Designing a minibinder against a SEC-C motif

The site on this SEC-C motif from Hyphomicrobiales posed a problem of mixed chemistry. Aromatic and aliphatic side chains lay among acidic ones, many in loops with exposed backbone groups. A binder had to cover the greasy surface while leaving the carboxylates and peptide groups either solvated or paired.

Target sequence: MNCVCGSGKTYDDCCGPLLARTRSAASPEALMRSRYAAYALKDFDYIVETTDPERRDLFDHDVNRAWMEESDFLELRVLGSSEKGSRGTVEFIARFRRGGGPEQSHHERSQFRKARGRWYFSEGEAVD

Starting binder, 71 residues: DLLKKVIKEYAKKLLKVGRELLKKDPNFTSHKVIRRLRDPETGKDVIVEFVIKNNPSQPGNIVYRIIKRLN

Modelled complex:
């Protein structure tokens, strides 16, 4: 079964081990793809666990869980990624739909931080 | 550290502001707040920029940075 993140790999060979918490992401891109899969599969705990520990209390979990549950995630296209030391970026376009409404497109450049051997999402910047 | 705690306590108050912004205009992009806060260890003030972001990946997410340290 192809992974929902659009990598072209099967779920079990791509995001599955990460969402199962049996492995951690080897790169910012792998983490970003796994977080997208978690959104699509409604695993909010994974989103919290993979957010920078110093930022976990700086977003509203109830609002964000509701957003996840109300949305259909249609496509992910990774445009590029880079890694320098303990910092990483991933640029992507995600297509999604909220509550049966029209398709929307979100273009983002996300920042990632490696801490104690694990990659975490730090913040995203919308690209217009 | 104590300054980070002060900054985060203020940022948490902005979560409620973000929730109200989402009700009023679900499509807002961001909202900036500039605050002067006291560093309890030095007694000197810092100027902190908070941004309430409405990215679909984390609606209402608060980011912050210290933009100036006063002498």
């Amino acid at each position: 079964m192809n992974c929902v993140c659009g990598s072209g790999k099967t779920y079990d060979d791509c995001c599955g081990p990460l969402l199962a918490r049996t492995r951690s992401a080897a790169s910012p891109e792998a983490l970003m793809r796994s977080r997208y899969a978690a959104y699509a599969l409604k695993d909010f705990d994974y989103i919290v666990e993979t957010t920078d520990p110093e930022r976990r209390d700086l977003f509203d979990h109830d609002v964000n869980r509701a957003w996840m549950e109300e949305s259909d995630f249609l496509e992910l296209r990774v445009l590029g990624s880079s890694e320098k030391g303990s910092r990483g970026t991933v640029e992507f376009i995600a297509r999604f739909r909220r509550g049966g409404g029209p398709e929307q497109s979100h273009h983002e450049r996300s920042q990632f931080r490696k801490a104690r051997g694990r990659w975490y999402f730090s913040e995203g910047e919308a690209v217009d | 550290d104590l300054l980070k705690k002060v900054i985060k306590e203020y940022a948490k108050k902005l979560l409620k502001v973000g929730r109200e912004l989402l009700k009023k205009d679900p499509n807002f992009t961001s909202h900036k707040v500039i605050r002067r806060l006291r560093d309890p260890e030095t007694g000197k003030d810092v100027i902190v920029e908070f941004v309430i972001k409405n990215n679909p990946s984390q609606p209402g997410n608060i980011v912050y940075r210290i933009i100036k340290r006063l002498n």

In the starting model, binder helix 1 presented K4, K8, K12 and R19 to target E54, D57 and D60, while binder L15 lay against target L58 and F59. The binder loop between strands 2 and 3 reached an aromatic surface that included target W67, F96 and F121, and strand 3 ran past target L58 and E123. All structures and outcomes here were computed rather than measured, with each change in binding reflecting how a structure prediction model rated the variant's interface.

Round 1. L22A+I62W, in helix 1 and strand 3, sent computed binding sharply down from the starting design. Binder L22 had only grazed target V63, while binder I62 had rested against target L58 and shared a backbone hydrogen bond with it. The variant could not be placed reliably on the target. The indole may have been too large, or alanine may have removed support from the helix, but the pair did not separate these possibilities.

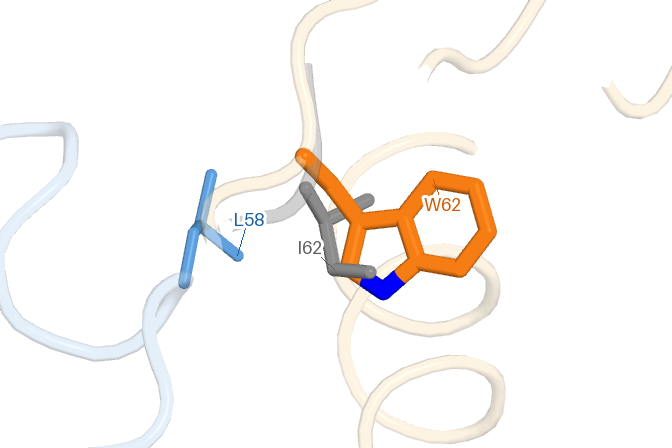
I62W is shown beside target L58, with the old side chain gray, the new one orange and the target blue, as in all the close-ups. Each close-up shows one of several predicted models, with close polar atoms joined by dashes; the description keeps to bonds found in a majority of the models.

Round 2. V63W, in strand 3, underperformed the starting design in silico. Valine had lain against target E123, and tryptophan did the same. The much larger ring found no additional partner, so it probably added hydrophobic bulk beside a carboxylate for little return.

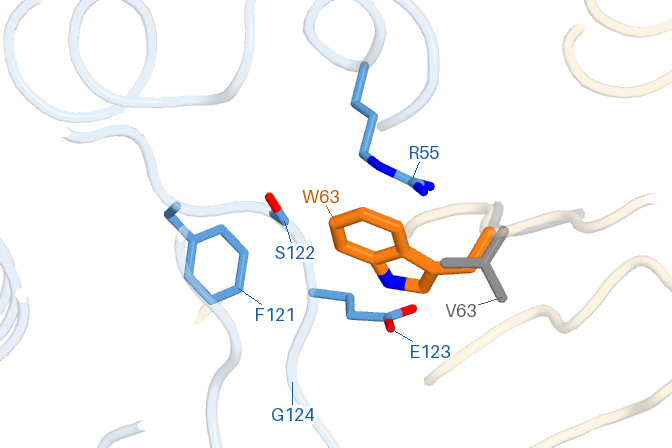
V63W is shown with target R55, F121, S122, E123 and G124.

Round 3. The predicted effect of Q58A+V63K was negative. In the binder loop, Q58 had covered target F59 and F121, whereas alanine merely brushed target N64. Binder K63 did form a salt bridge with target E123. Plausibly that ion pair could not repay the lost aromatic contacts, although the lysine may have carried a cost of its own.

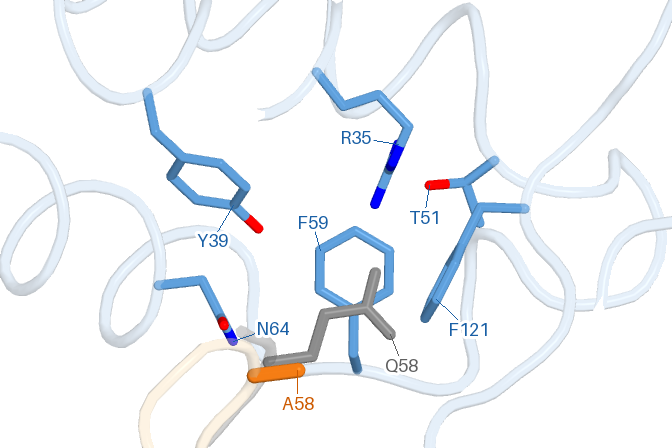
Q58A is shown among target residues including F59, N64 and F121.

Round 4. Y10E, in helix 1, left computed binding essentially unchanged. Neither tyrosine nor glutamate made a lasting contact with the target, which probably explains the tolerance for so different a side chain. The starting design remained the running best.

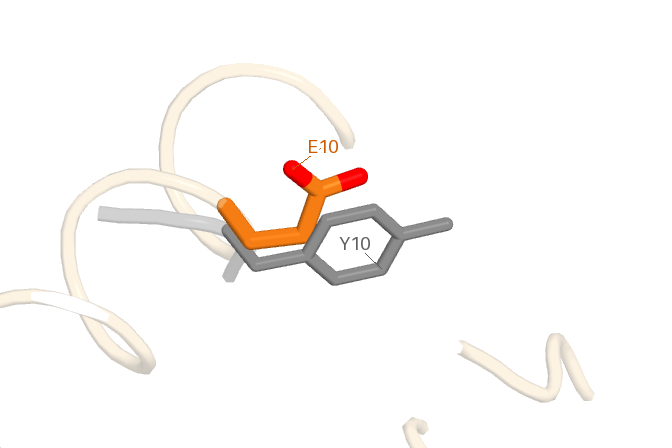
Y10E is shown with no target residue near enough to draw.

Round 5. With L15M+R19F, both in helix 1, computed binding went down. Methionine preserved the contacts of binder L15 with target L58 and F59. Phenylalanine reached target V63 but gave up the arginine's salt bridge to target D60. Binder K8 gained contact with target D57, while binder K12 lost its bridge to that residue. Poorer charge pairing along the helix seemed the likeliest cause, though neither edit was isolated.

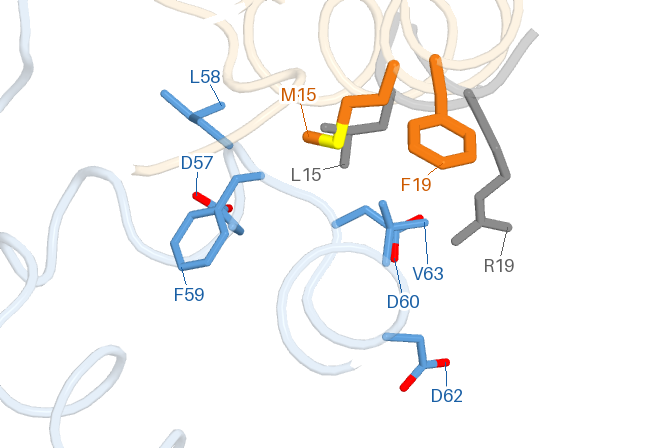
L15M+R19F is shown against target D57, L58, F59, D60, D62 and V63.

Round 6. V63E had a negative predicted effect. The glutamate still touched target E123, as valine had, but now brought two carboxylates close together. Repulsion was the natural reading, perhaps compounded by the loss of a beta-branched residue well suited to a strand.

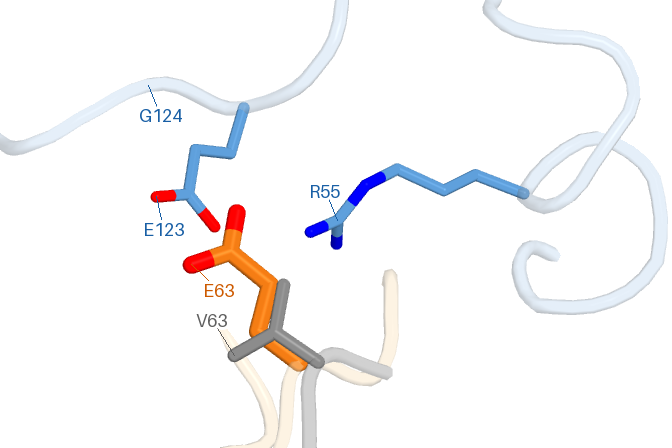
V63E is shown near target R55, E123 and G124.

Round 7. I62V outperformed the starting design in silico and became the running best. Removing one methylene from this strand 3 residue ended its side-chain contact with target L58 but preserved the backbone hydrogen bond. Elsewhere, binder R19 gained a salt bridge to target D62, binder L22 settled against target V63, and binder S57 gained a backbone hydrogen bond to target R35. The shorter side chain may have let the whole binder seat more closely.

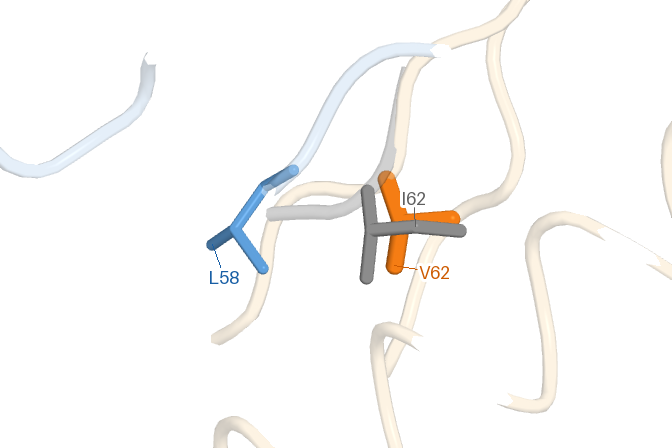
I62V is shown next to target L58.

Round 8. V51T, made in strand 2 of the I62V design, had a strongly negative predicted effect. Neither side chain held a steady contact with the target, yet helix 1 was affected. Binder K8 and L22 lost their contacts with target L58 and V63, respectively, and binder R19 traded its bridge to target D62 for contact with target V63. Replacing a methyl with a hydroxyl may have disturbed the internal packing that positioned the helix.

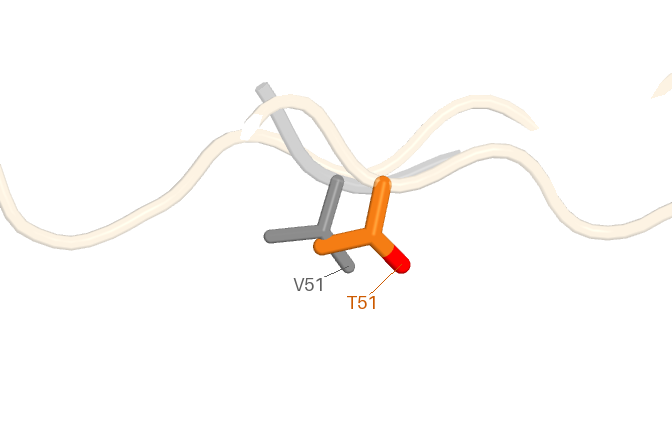
V51T is shown with no target residue within drawing range.

Round 9. Computed binding went up with G60L, and the edit joined I62V in the running best. This binder loop position kept its backbone hydrogen bond with target D60, while the new side chain lay across target D60 and V63. Neighbouring binder P59 also came against target N64. Leucine apparently covered surface that glycine had left open, without disrupting the backbone pairing.

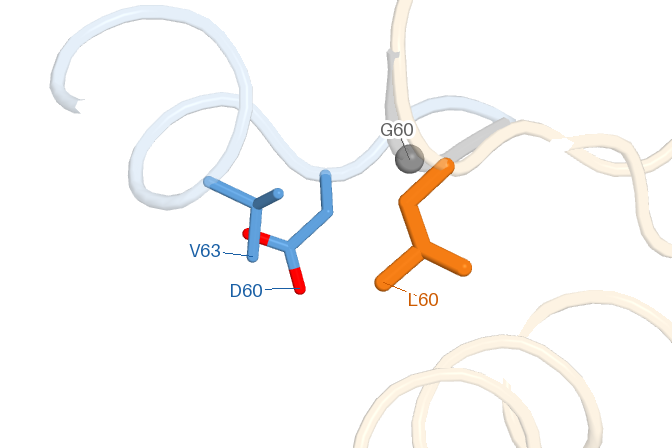
G60L is shown with target D60 and V63.

Round 10. L15W+L60K underperformed the running best in silico by a wide margin. Binder L15 had covered target L58 and F59, and binder L60 had covered target D60 and V63. No dependable arrangement of the complex emerged, so there were no new contacts to interpret. Crowding by tryptophan and the burial of a lysine charge were both possible causes.

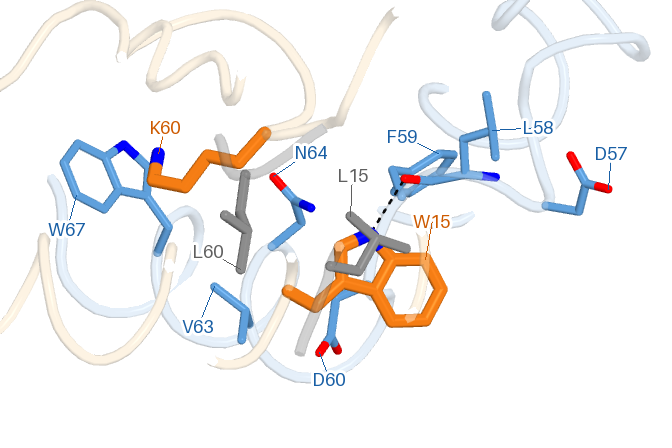
L15W+L60K is shown with target residues including L58, F59, D60 and V63.

Round 11. For S57E+V62L, computed binding fell steeply. Binder S57 had made backbone hydrogen bonds to target R35 and Y39, hydrogen-bonded to target E108 and touched target F121. Glutamate lost that network and lay against target H106, close to the like charge of target E108. Binder L62 kept the backbone pairing with target L58 and showed a backbone hydrogen bond to target R55. The contacts cast more suspicion on the glutamate, without clearing the leucine.

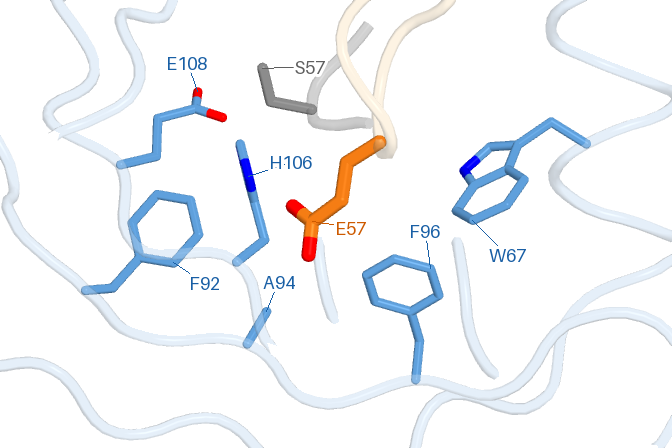
S57E is shown with the old binder laid onto the new pose, near target residues including W67, F96, H106 and E108.

Round 12. The predicted effect of V63L was negative. Leucine touched target E123 just as valine had, but the binder loop lost contacts: S57 with target R35 and F121, and Q58 with target T51. Since tryptophan and glutamate had also fared worse as single edits, the compact, branched shape of valine probably mattered more here than hydrophobicity alone.

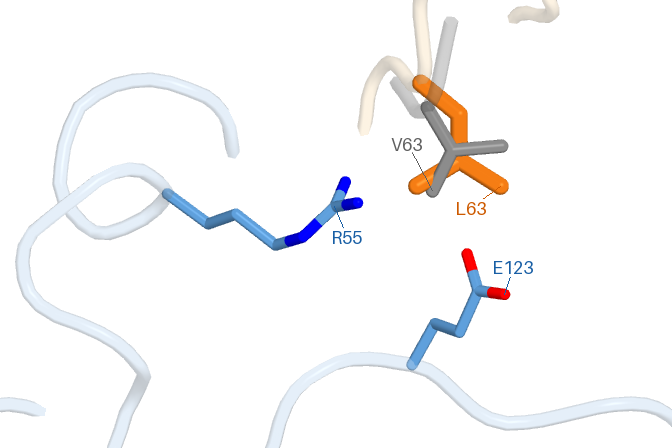
V63L is shown with target R55 and E123.

Round 13. L15I+R19Q lowered computed binding. Isoleucine retained the contacts with target L58 and F59 and added one with target D60. Binder R19 had bridged both target D60 and D62 and leaned on target V63, whereas glutamine offered only a hydrogen bond to target D60. As in round 5, the result suggested that this acidic stretch preferred a long cation, though position 15 had again changed at the same time.

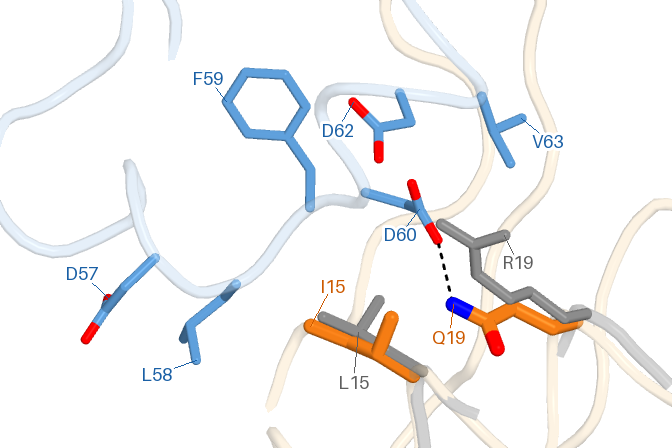
L15I+R19Q is shown along target D57, L58, F59, D60, D62 and V63.

Round 14. On its own, L22A had a large negative predicted effect. Binder L22 only skimmed target V63 in the running best, and the loss of that touch hardly explained the result. More distant contacts changed too. Binder K8, R19 and N55 lost interactions with target L58, D62 and G124, respectively, while binder P56 and S57 found new hydrogen bonds to target W67 and H106. The leucine may have helped hold helix and loop in register, and its removal could have contributed in round 1.

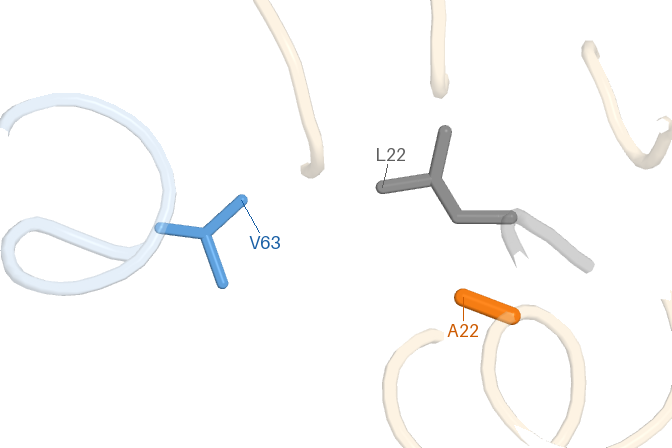
L22A is shown beside target V63.

Round 15. N55I+Q58L, both in the binder loop, had a positive predicted effect and was carried into the running best. Binder N55 had touched target H106 and hydrogen-bonded to the backbone of target G124, whereas isoleucine simply rested on that glycine. Binder L58 kept the glutamine's contacts with target F59 and F121 but lost its hydrogen bond to target T51. Amides are costly to desolvate, so hydrocarbon side chains may have suited this surface better despite the lost bonds. The gain could be assigned only to the pair.

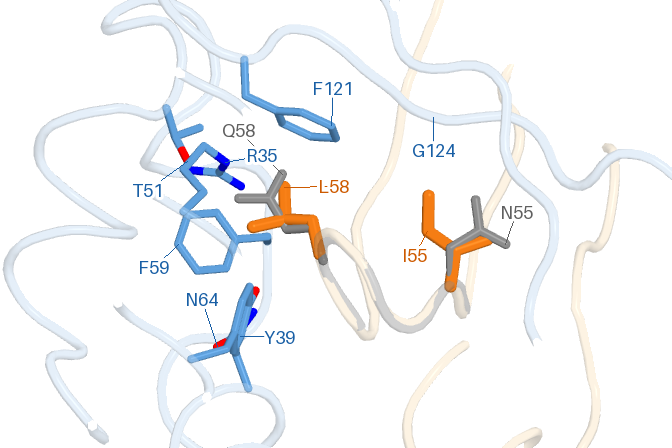
N55I+Q58L is shown with target residues including T51, F59, F121 and G124.

Round 16. K4E+V62F drove computed binding far below that of the running best. The salt bridge from binder K4 to target E54 gave way to two neighbouring negative charges. Binder F62 kept the backbone hydrogen bonds to target R55 and L58 and added side-chain contact with the latter. However, binder L15 moved off target L58 and F59 onto D60, and binder K8 lost its bridge to target D57. Repulsion, wedging by the ring, or both may have displaced helix 1.

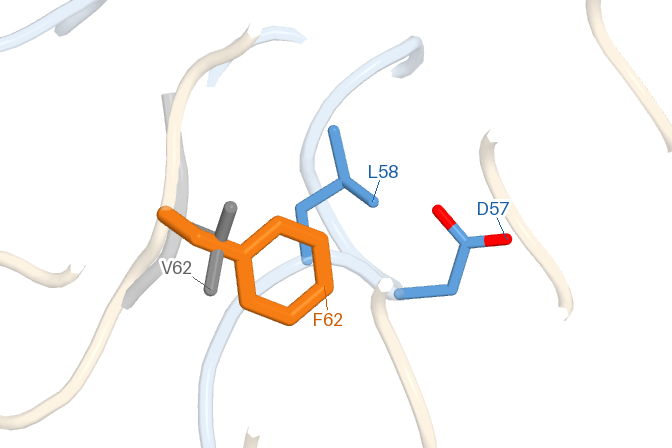
V62F is shown beside target D57 and L58.

The best design overall came from round 15 and carried N55I+Q58L+G60L+I62V. Its predicted binding was far better than that of the start, and its interface was modelled with confidence.

Final binder sequence: DLLKKVIKEYAKKLLKVGRELLKKDPNFTSHKVIRRLRDPETGKDVIVEFVIKNIPSLPLNVVYRIIKRLN

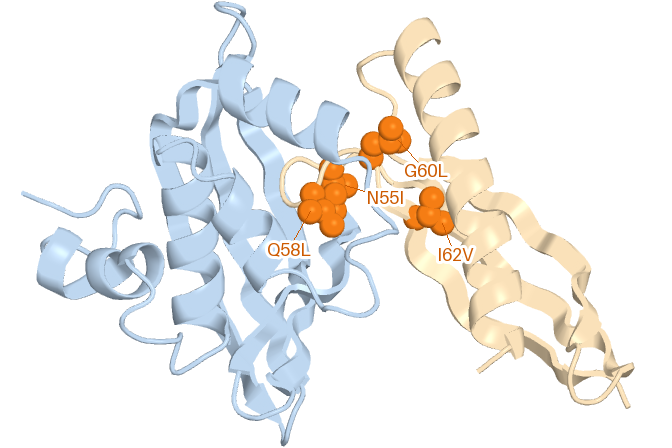
The whole final complex is shown with the target pale blue, the binder pale orange and the side chains that differ from the start as orange spheres.

Taken together, the predictions favored a binder with a basic helix face and a largely nonpolar loop. On the helix, binder K4, K8, K12 and R19 paired with target E54, D57, D60 and D62, while binder L15 covered target L58 and F59, although the edits at positions 4, 15 and 19 were tested only in pairs. In the loop, the predictions favored aliphatic side chains at binder positions 55, 58 and 60. These surrounded binder P56 and P59, which lay against target W67, and the small, polar binder S57, which bonded to target E108. On the strands, binder K53 paired with target E123, and valine was the preferred residue at binder positions 62 and 63, with the backbone of 62 bonded to target L58.

The predictions argued against larger side chains at those two valines, against removing the helix's positive charges, and against placing acids beside target E54, E108 or E123. They also favored keeping binder L22 and V51, hydrophobic residues that mattered far more to computed binding than their slight or absent target contacts suggested.